# Side-chain swaps in a nanobody against a Prevotella DUF306 protein

Target, a DUF306 domain-containing protein from Prevotella: MKKNIFIIAMAAVMASACSSSKQVVSSADLNGEWTIEKVNGTAINKNAGDEIPFLGFEVDKKNVYGCTGCNNLTGTMEIKDNKLDLSKMGCTRMLCADMTNEQIVLGALEKVNSFSIDENGNLILSNKQGKAVIELAKKK

Starting nanobody (VHH): EVQLVESGGGLVQPGRSLTLSCAASGFTFSTATMGWYRQAPGKQRELVAAIEGTSTTYADSVKGRFTISRDNAKNSIYLQMNSLRPEDTALYYCAAMILGRLAFYWGQGTQVTVSS

Residues are numbered sequentially along each chain, without an antibody numbering scheme. All structures and binding outcomes were computed, and none was checked by experiment.

The site centred on the target loop from T92 to M99, flanked by strand residues M89, G90 and C91 and helix residues E102, Q103 and L106. In the starting model, the binder's CDR1 residues T31 and T33 hydrogen-bonded to target R93. From the binder's framework, Y37 hydrogen-bonded to the backbone of target C96, while L47 and A50 lay against target L95. CDR3 supplied the nonpolar side chains M97, L99, L102 and F104.

## 1. M97F and I98L

The model suggested that M97F with I98L left affinity far lower than before. In CDR3, M97 had rested against target R93, L95 and M99, while I98 only grazed R93. The candidate could not be placed reliably, so no new contacts showed which swap was responsible.

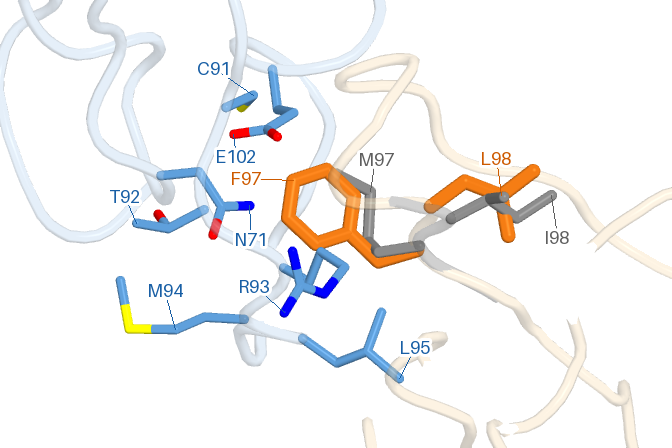
M97F and I98L overlaid on the earlier pose near target R93 and L95, with old side chains gray, new ones orange and target residues blue. The close-ups each come from a single predicted structure, whose polar contacts are dashed; the text counts only contacts that most of the models share.

## 2. T33M

By the model's reckoning, T33M made a far weaker binder than the working design. T33 had hydrogen-bonded to the backbone of target R93 and touched R93 and L95. No dependable pose emerged, possibly because methionine is longer and lacks threonine's hydroxyl.

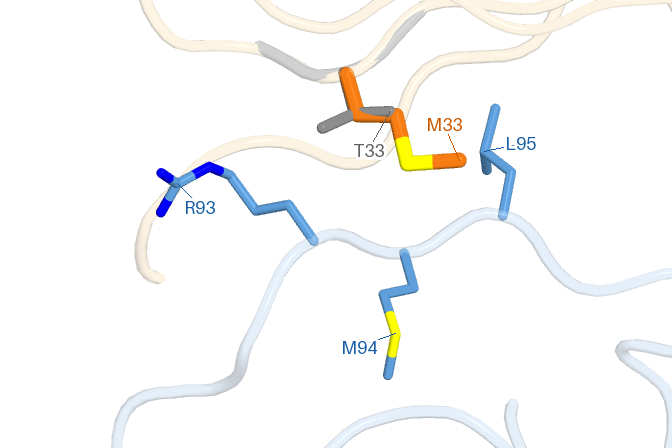
T33M overlaid on the earlier pose beside target R93, M94 and L95.

## 3. M97F and F104I

What M97F with F104I produced was essentially unaltered predicted binding. Binder F97 kept methionine's partners and added target L106. Further along CDR3, I104 retained target M99 and Q103 but lost L95, and framework W106 came against Q103. These gains and losses may have cancelled out. Neither swap was kept.

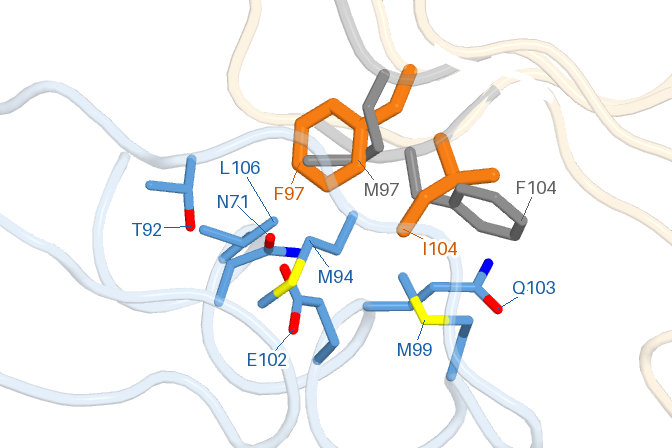
M97F and F104I with target M99, Q103 and L106.

## 4. T31E and T33W

Under T31E with T33W, interaction with the target was predicted to be strongly disfavoured. Both CDR1 threonines had hydrogen-bonded to target R93, and the candidate had no trustworthy placement. T31 bonded through its backbone, which glutamate retains, so the bulky W33 seemed the likelier cause, although the swaps were not separated.

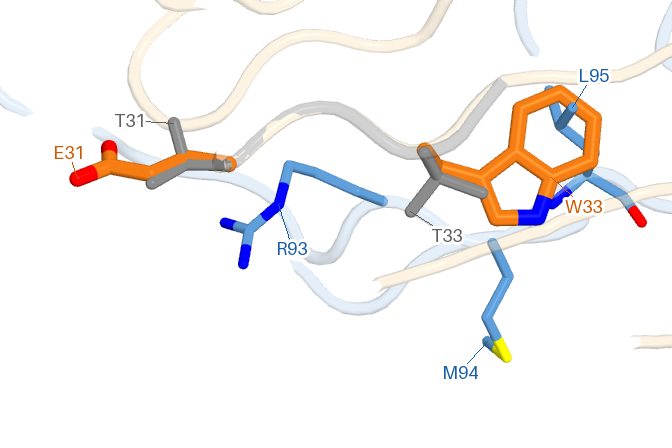
T31E and T33W overlaid on the earlier pose near target R93, M94 and L95.

## 5. M97R and I98P

The model put affinity far lower after M97R with I98P. Methionine's contacts with target R93, L95 and M99 gave way to an uncertain pose. Arginine's large charged group or proline's constraint on the CDR3 backbone could each have contributed.

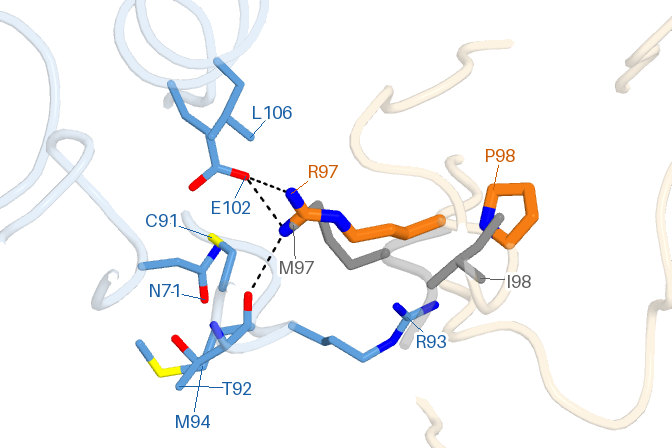
M97R and I98P with target T92, R93 and E102.

## 6. A103G

The A103G candidate was reckoned by the model a weaker binder than the working design. A103 in CDR3 had only brushed target L106, and the glycine variant could not be positioned with confidence. So faint a contact explained little, though added loop flexibility may have mattered.

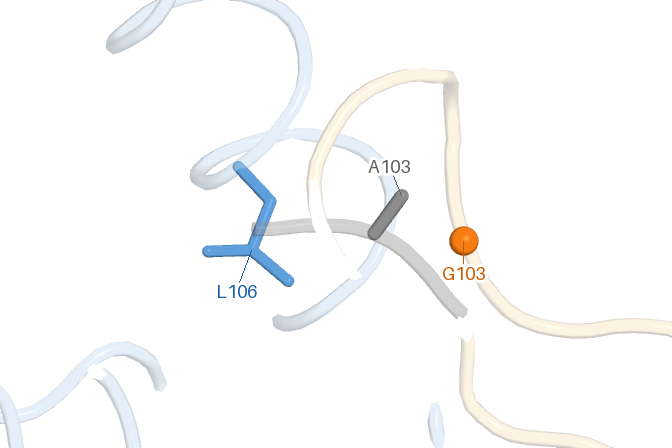
A103G beside target L106.

## 7. M97K

M97K produced tighter predicted binding. Lysine gave up methionine's contact with target M99, stayed against R93 and L95, and formed a salt bridge with E102 on the target helix. Its slender carbon chain probably stood in for methionine while delivering a positive charge to the carboxylate. This candidate became the working design.

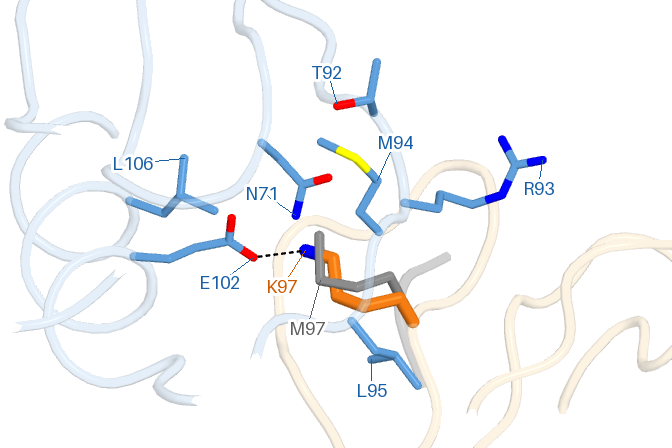
M97K with target R93, L95 and E102.

## 8. G35W

With G35W, the modelled interaction was heavily disfavoured. G35 in CDR1 had made only glancing contact with target L95, and no credible complex was found with tryptophan there. The large ring plausibly intruded on the space that L95 occupied.

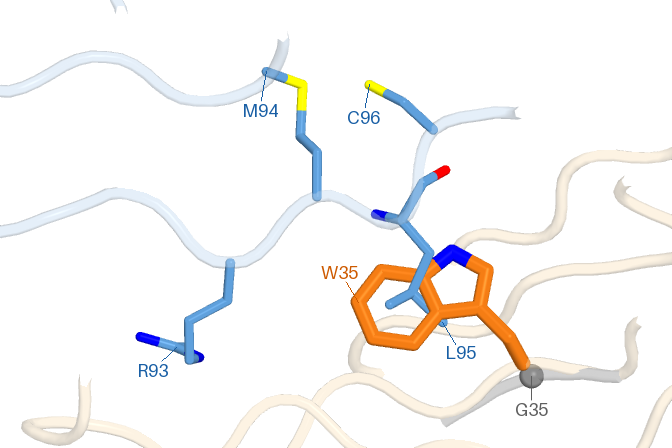
G35W overlaid on the earlier pose near target M94, L95 and C96.

## 9. T33L

The model indicated that T33L left affinity far below that of the working design. Leucine could not reproduce threonine's hydrogen bond to the target R93 backbone, and the pose became unreliable. As with methionine, extra nonpolar bulk appeared to be a poor substitute for a small hydroxyl-bearing side chain.

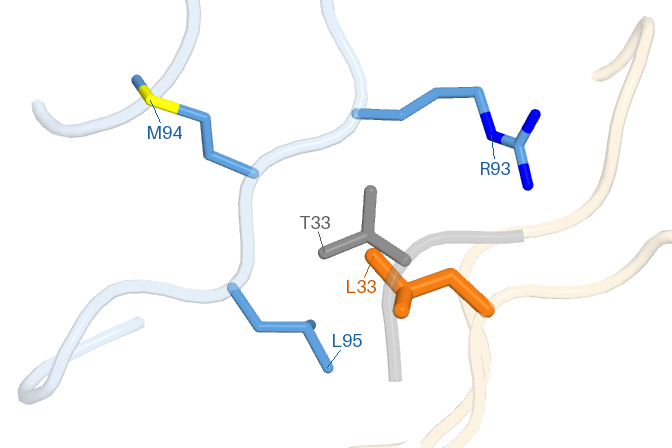
T33L with target R93, M94 and L95.

## 10. A103G and F104L

By the model's estimate, A103G with F104L made a far stronger binder than the working design. Binder position 103 had no lasting target contact before or after. L104 kept target M99 and Q103 but released L95. Elsewhere, binder W106 gained a hydrogen bond to target Q103, and binder E52 lost a salt bridge to target R93.

A smaller side chain next to a flexible glycine may have let the end of CDR3 settle against the helix. A103G alone had hurt, but that was before K97 was present, so neither swap could be given sole credit. Both were carried forward.

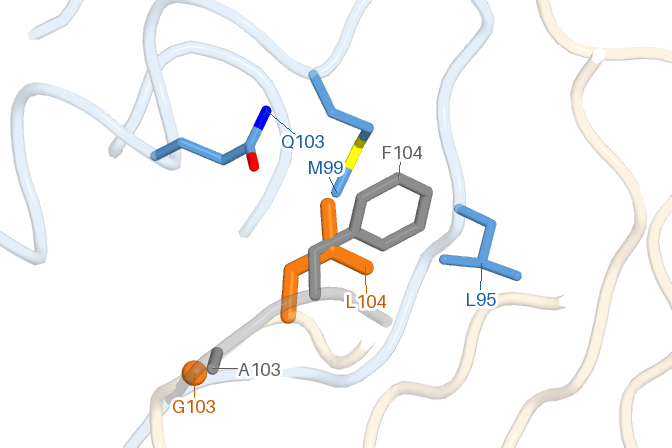
A103G and F104L with target L95, M99 and Q103.

## 11. L102G

What L102G produced was much weaker computed binding. This CDR3 leucine had covered target strand residues M89, G90 and C91, whereas glycine made no persistent contact. Binder E52 regained its salt bridge to target R93, and binder R101 reached target E110, but these apparently could not replace the hold on the strand.

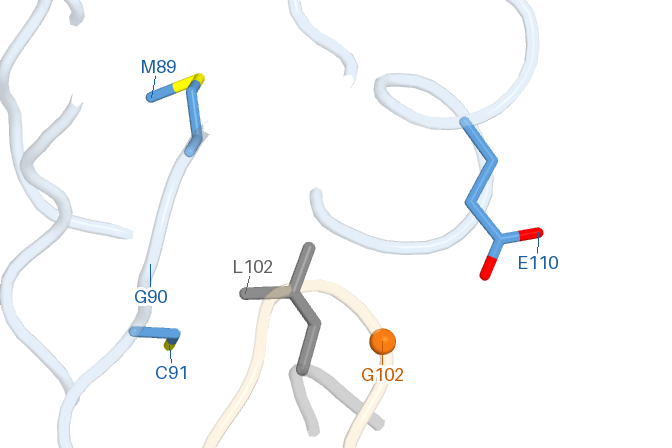
L102G with target M89, G90, C91 and E110.

## 12. K97Y and L104K

Under K97Y with L104K, binding was predicted to be sharply disfavoured, and no convincing pose remained. Tyrosine lacked the charge that had paired with target E102, while lysine put a charge where leucine had lain against target M99 and Q103. Either change could have been costly.

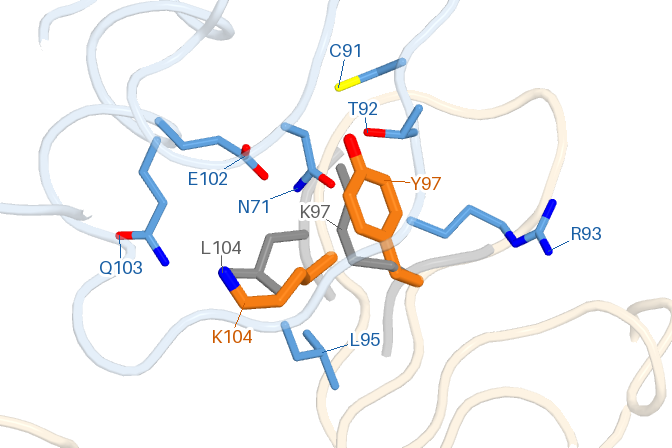
K97Y and L104K with target L95, E102 and Q103.

## 13. K97W and L102F

The model suggested that K97W with L102F lowered affinity greatly. Binder K97 had paired with target E102, and binder L102 had fitted against the target strand. With aromatic rings at both positions, the placement was uncertain. Lost charge and crowding were both plausible causes.

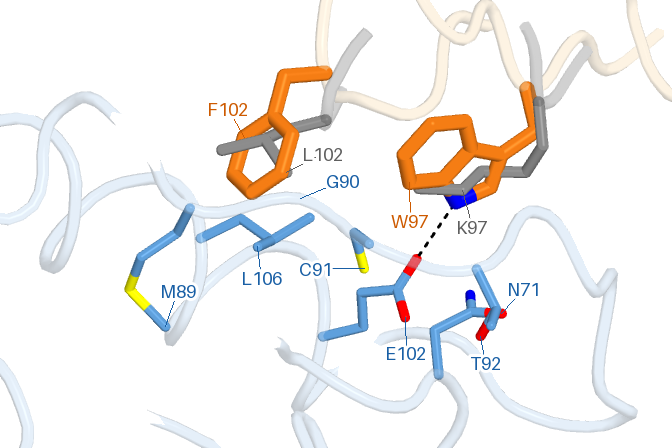
K97W and L102F with target M89, C91 and E102.

## 14. K97R

As modelled, K97R was a far weaker binder than the working design. Arginine kept lysine's contacts with target R93 and L95 and its salt bridge to E102, and added a hydrogen bond to the target T92 backbone. However, binder L102 lost touch with target M89. The broader side chain may have shifted CDR3, though the contacts did not fully explain so large a drop.

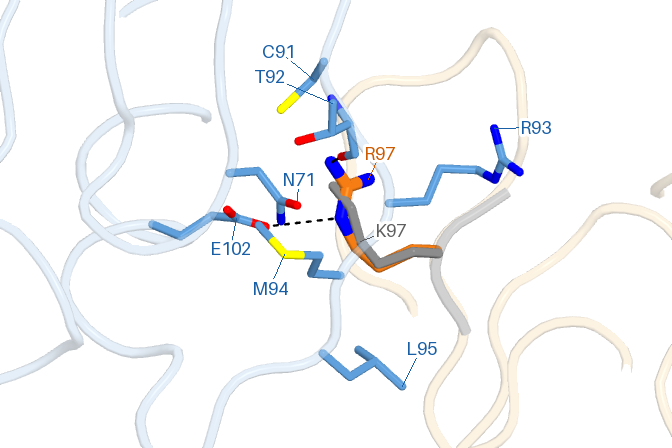
K97R with target T92, R93, L95 and E102.

## 15. K97R and I98P

K97R with I98P gave much weaker predicted binding. Arginine made the same contacts as it had alone, and binder L102 again lost target M89. P98, like isoleucine, scarcely reached target R93. K97R by itself had already caused a large loss, and proline did not rescue it.

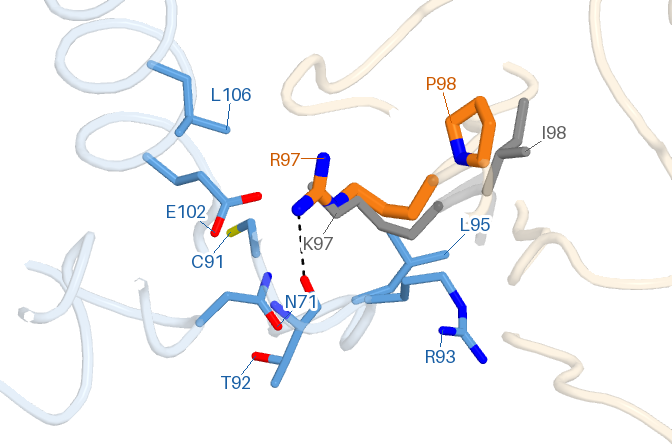
K97R and I98P with target T92, R93 and E102.

## 16. T33Q and L99W

With T33Q and L99W, interaction was expected to be disfavoured. Binder Q33 still lay against target R93 and L95 but lacked the backbone hydrogen bond, and W99 in CDR3 touched R93 as leucine had. Binder Y37 also lost target L95, and binder L104 lost target Q103. The larger side chains may together have unseated the interface, and neither was kept.

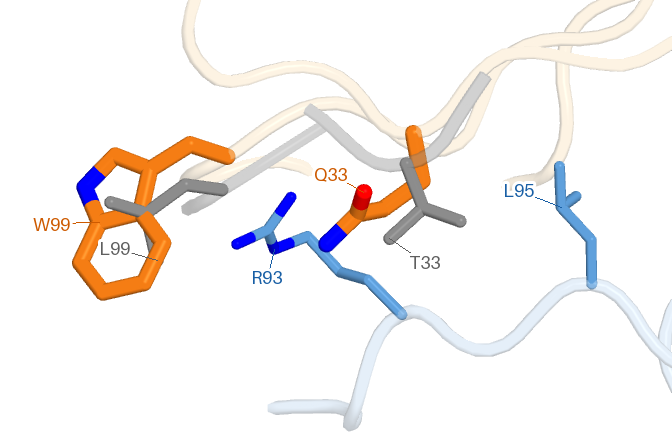
T33Q and L99W with target R93 and L95.

## The resulting design

Candidate 10, carrying M97K, A103G and F104L, was the best overall. It was predicted to bind far better than the start, with moderate confidence in the modelled interface.

Final sequence: EVQLVESGGGLVQPGRSLTLSCAASGFTFSTATMGWYRQAPGKQRELVAAIEGTSTTYADSVKGRFTISRDNAKNSIYLQMNSLRPEDTALYYCAAKILGRLGLYWGQGTQVTVSS

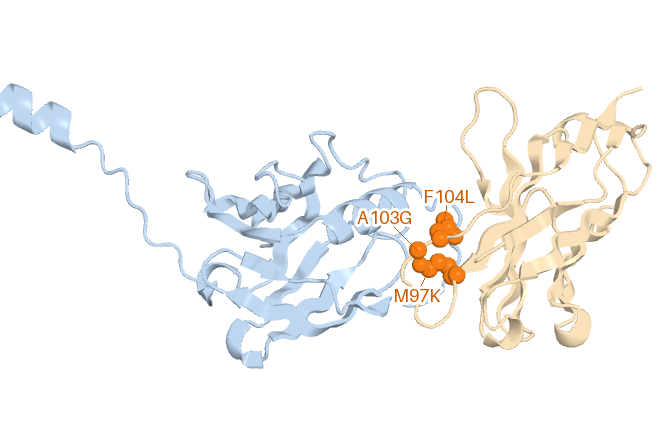
The whole final complex, with the target pale blue, the binder pale orange and side chains that differ from the start as orange spheres.

## What this target wants from a binder

The predictions favoured a close fit around target R93, L95 and C96, with hydrogen bonds from binder T31, T33 and Y37 and nonpolar support from binder L47, A50 and L99. Threonine suited binder position 33, where every candidate with a larger residue fared worse, and glycine was much preferred to tryptophan at 35.

In CDR3, they favoured lysine at 97 to reach target E102 and leucine at 102 to cover the target strand. Glycine at 103 and leucine at 104 were favoured as a pair, with the leucine against target M99 and Q103 and framework W106 hydrogen-bonded to Q103.

The predictions argued against added bulk at binder positions 33 and 35, removing the side chain at 102, and treating arginine as interchangeable with lysine at 97. An extra hydrogen bond or salt bridge did not improve predicted binding in candidates that also lost contact with the target strand.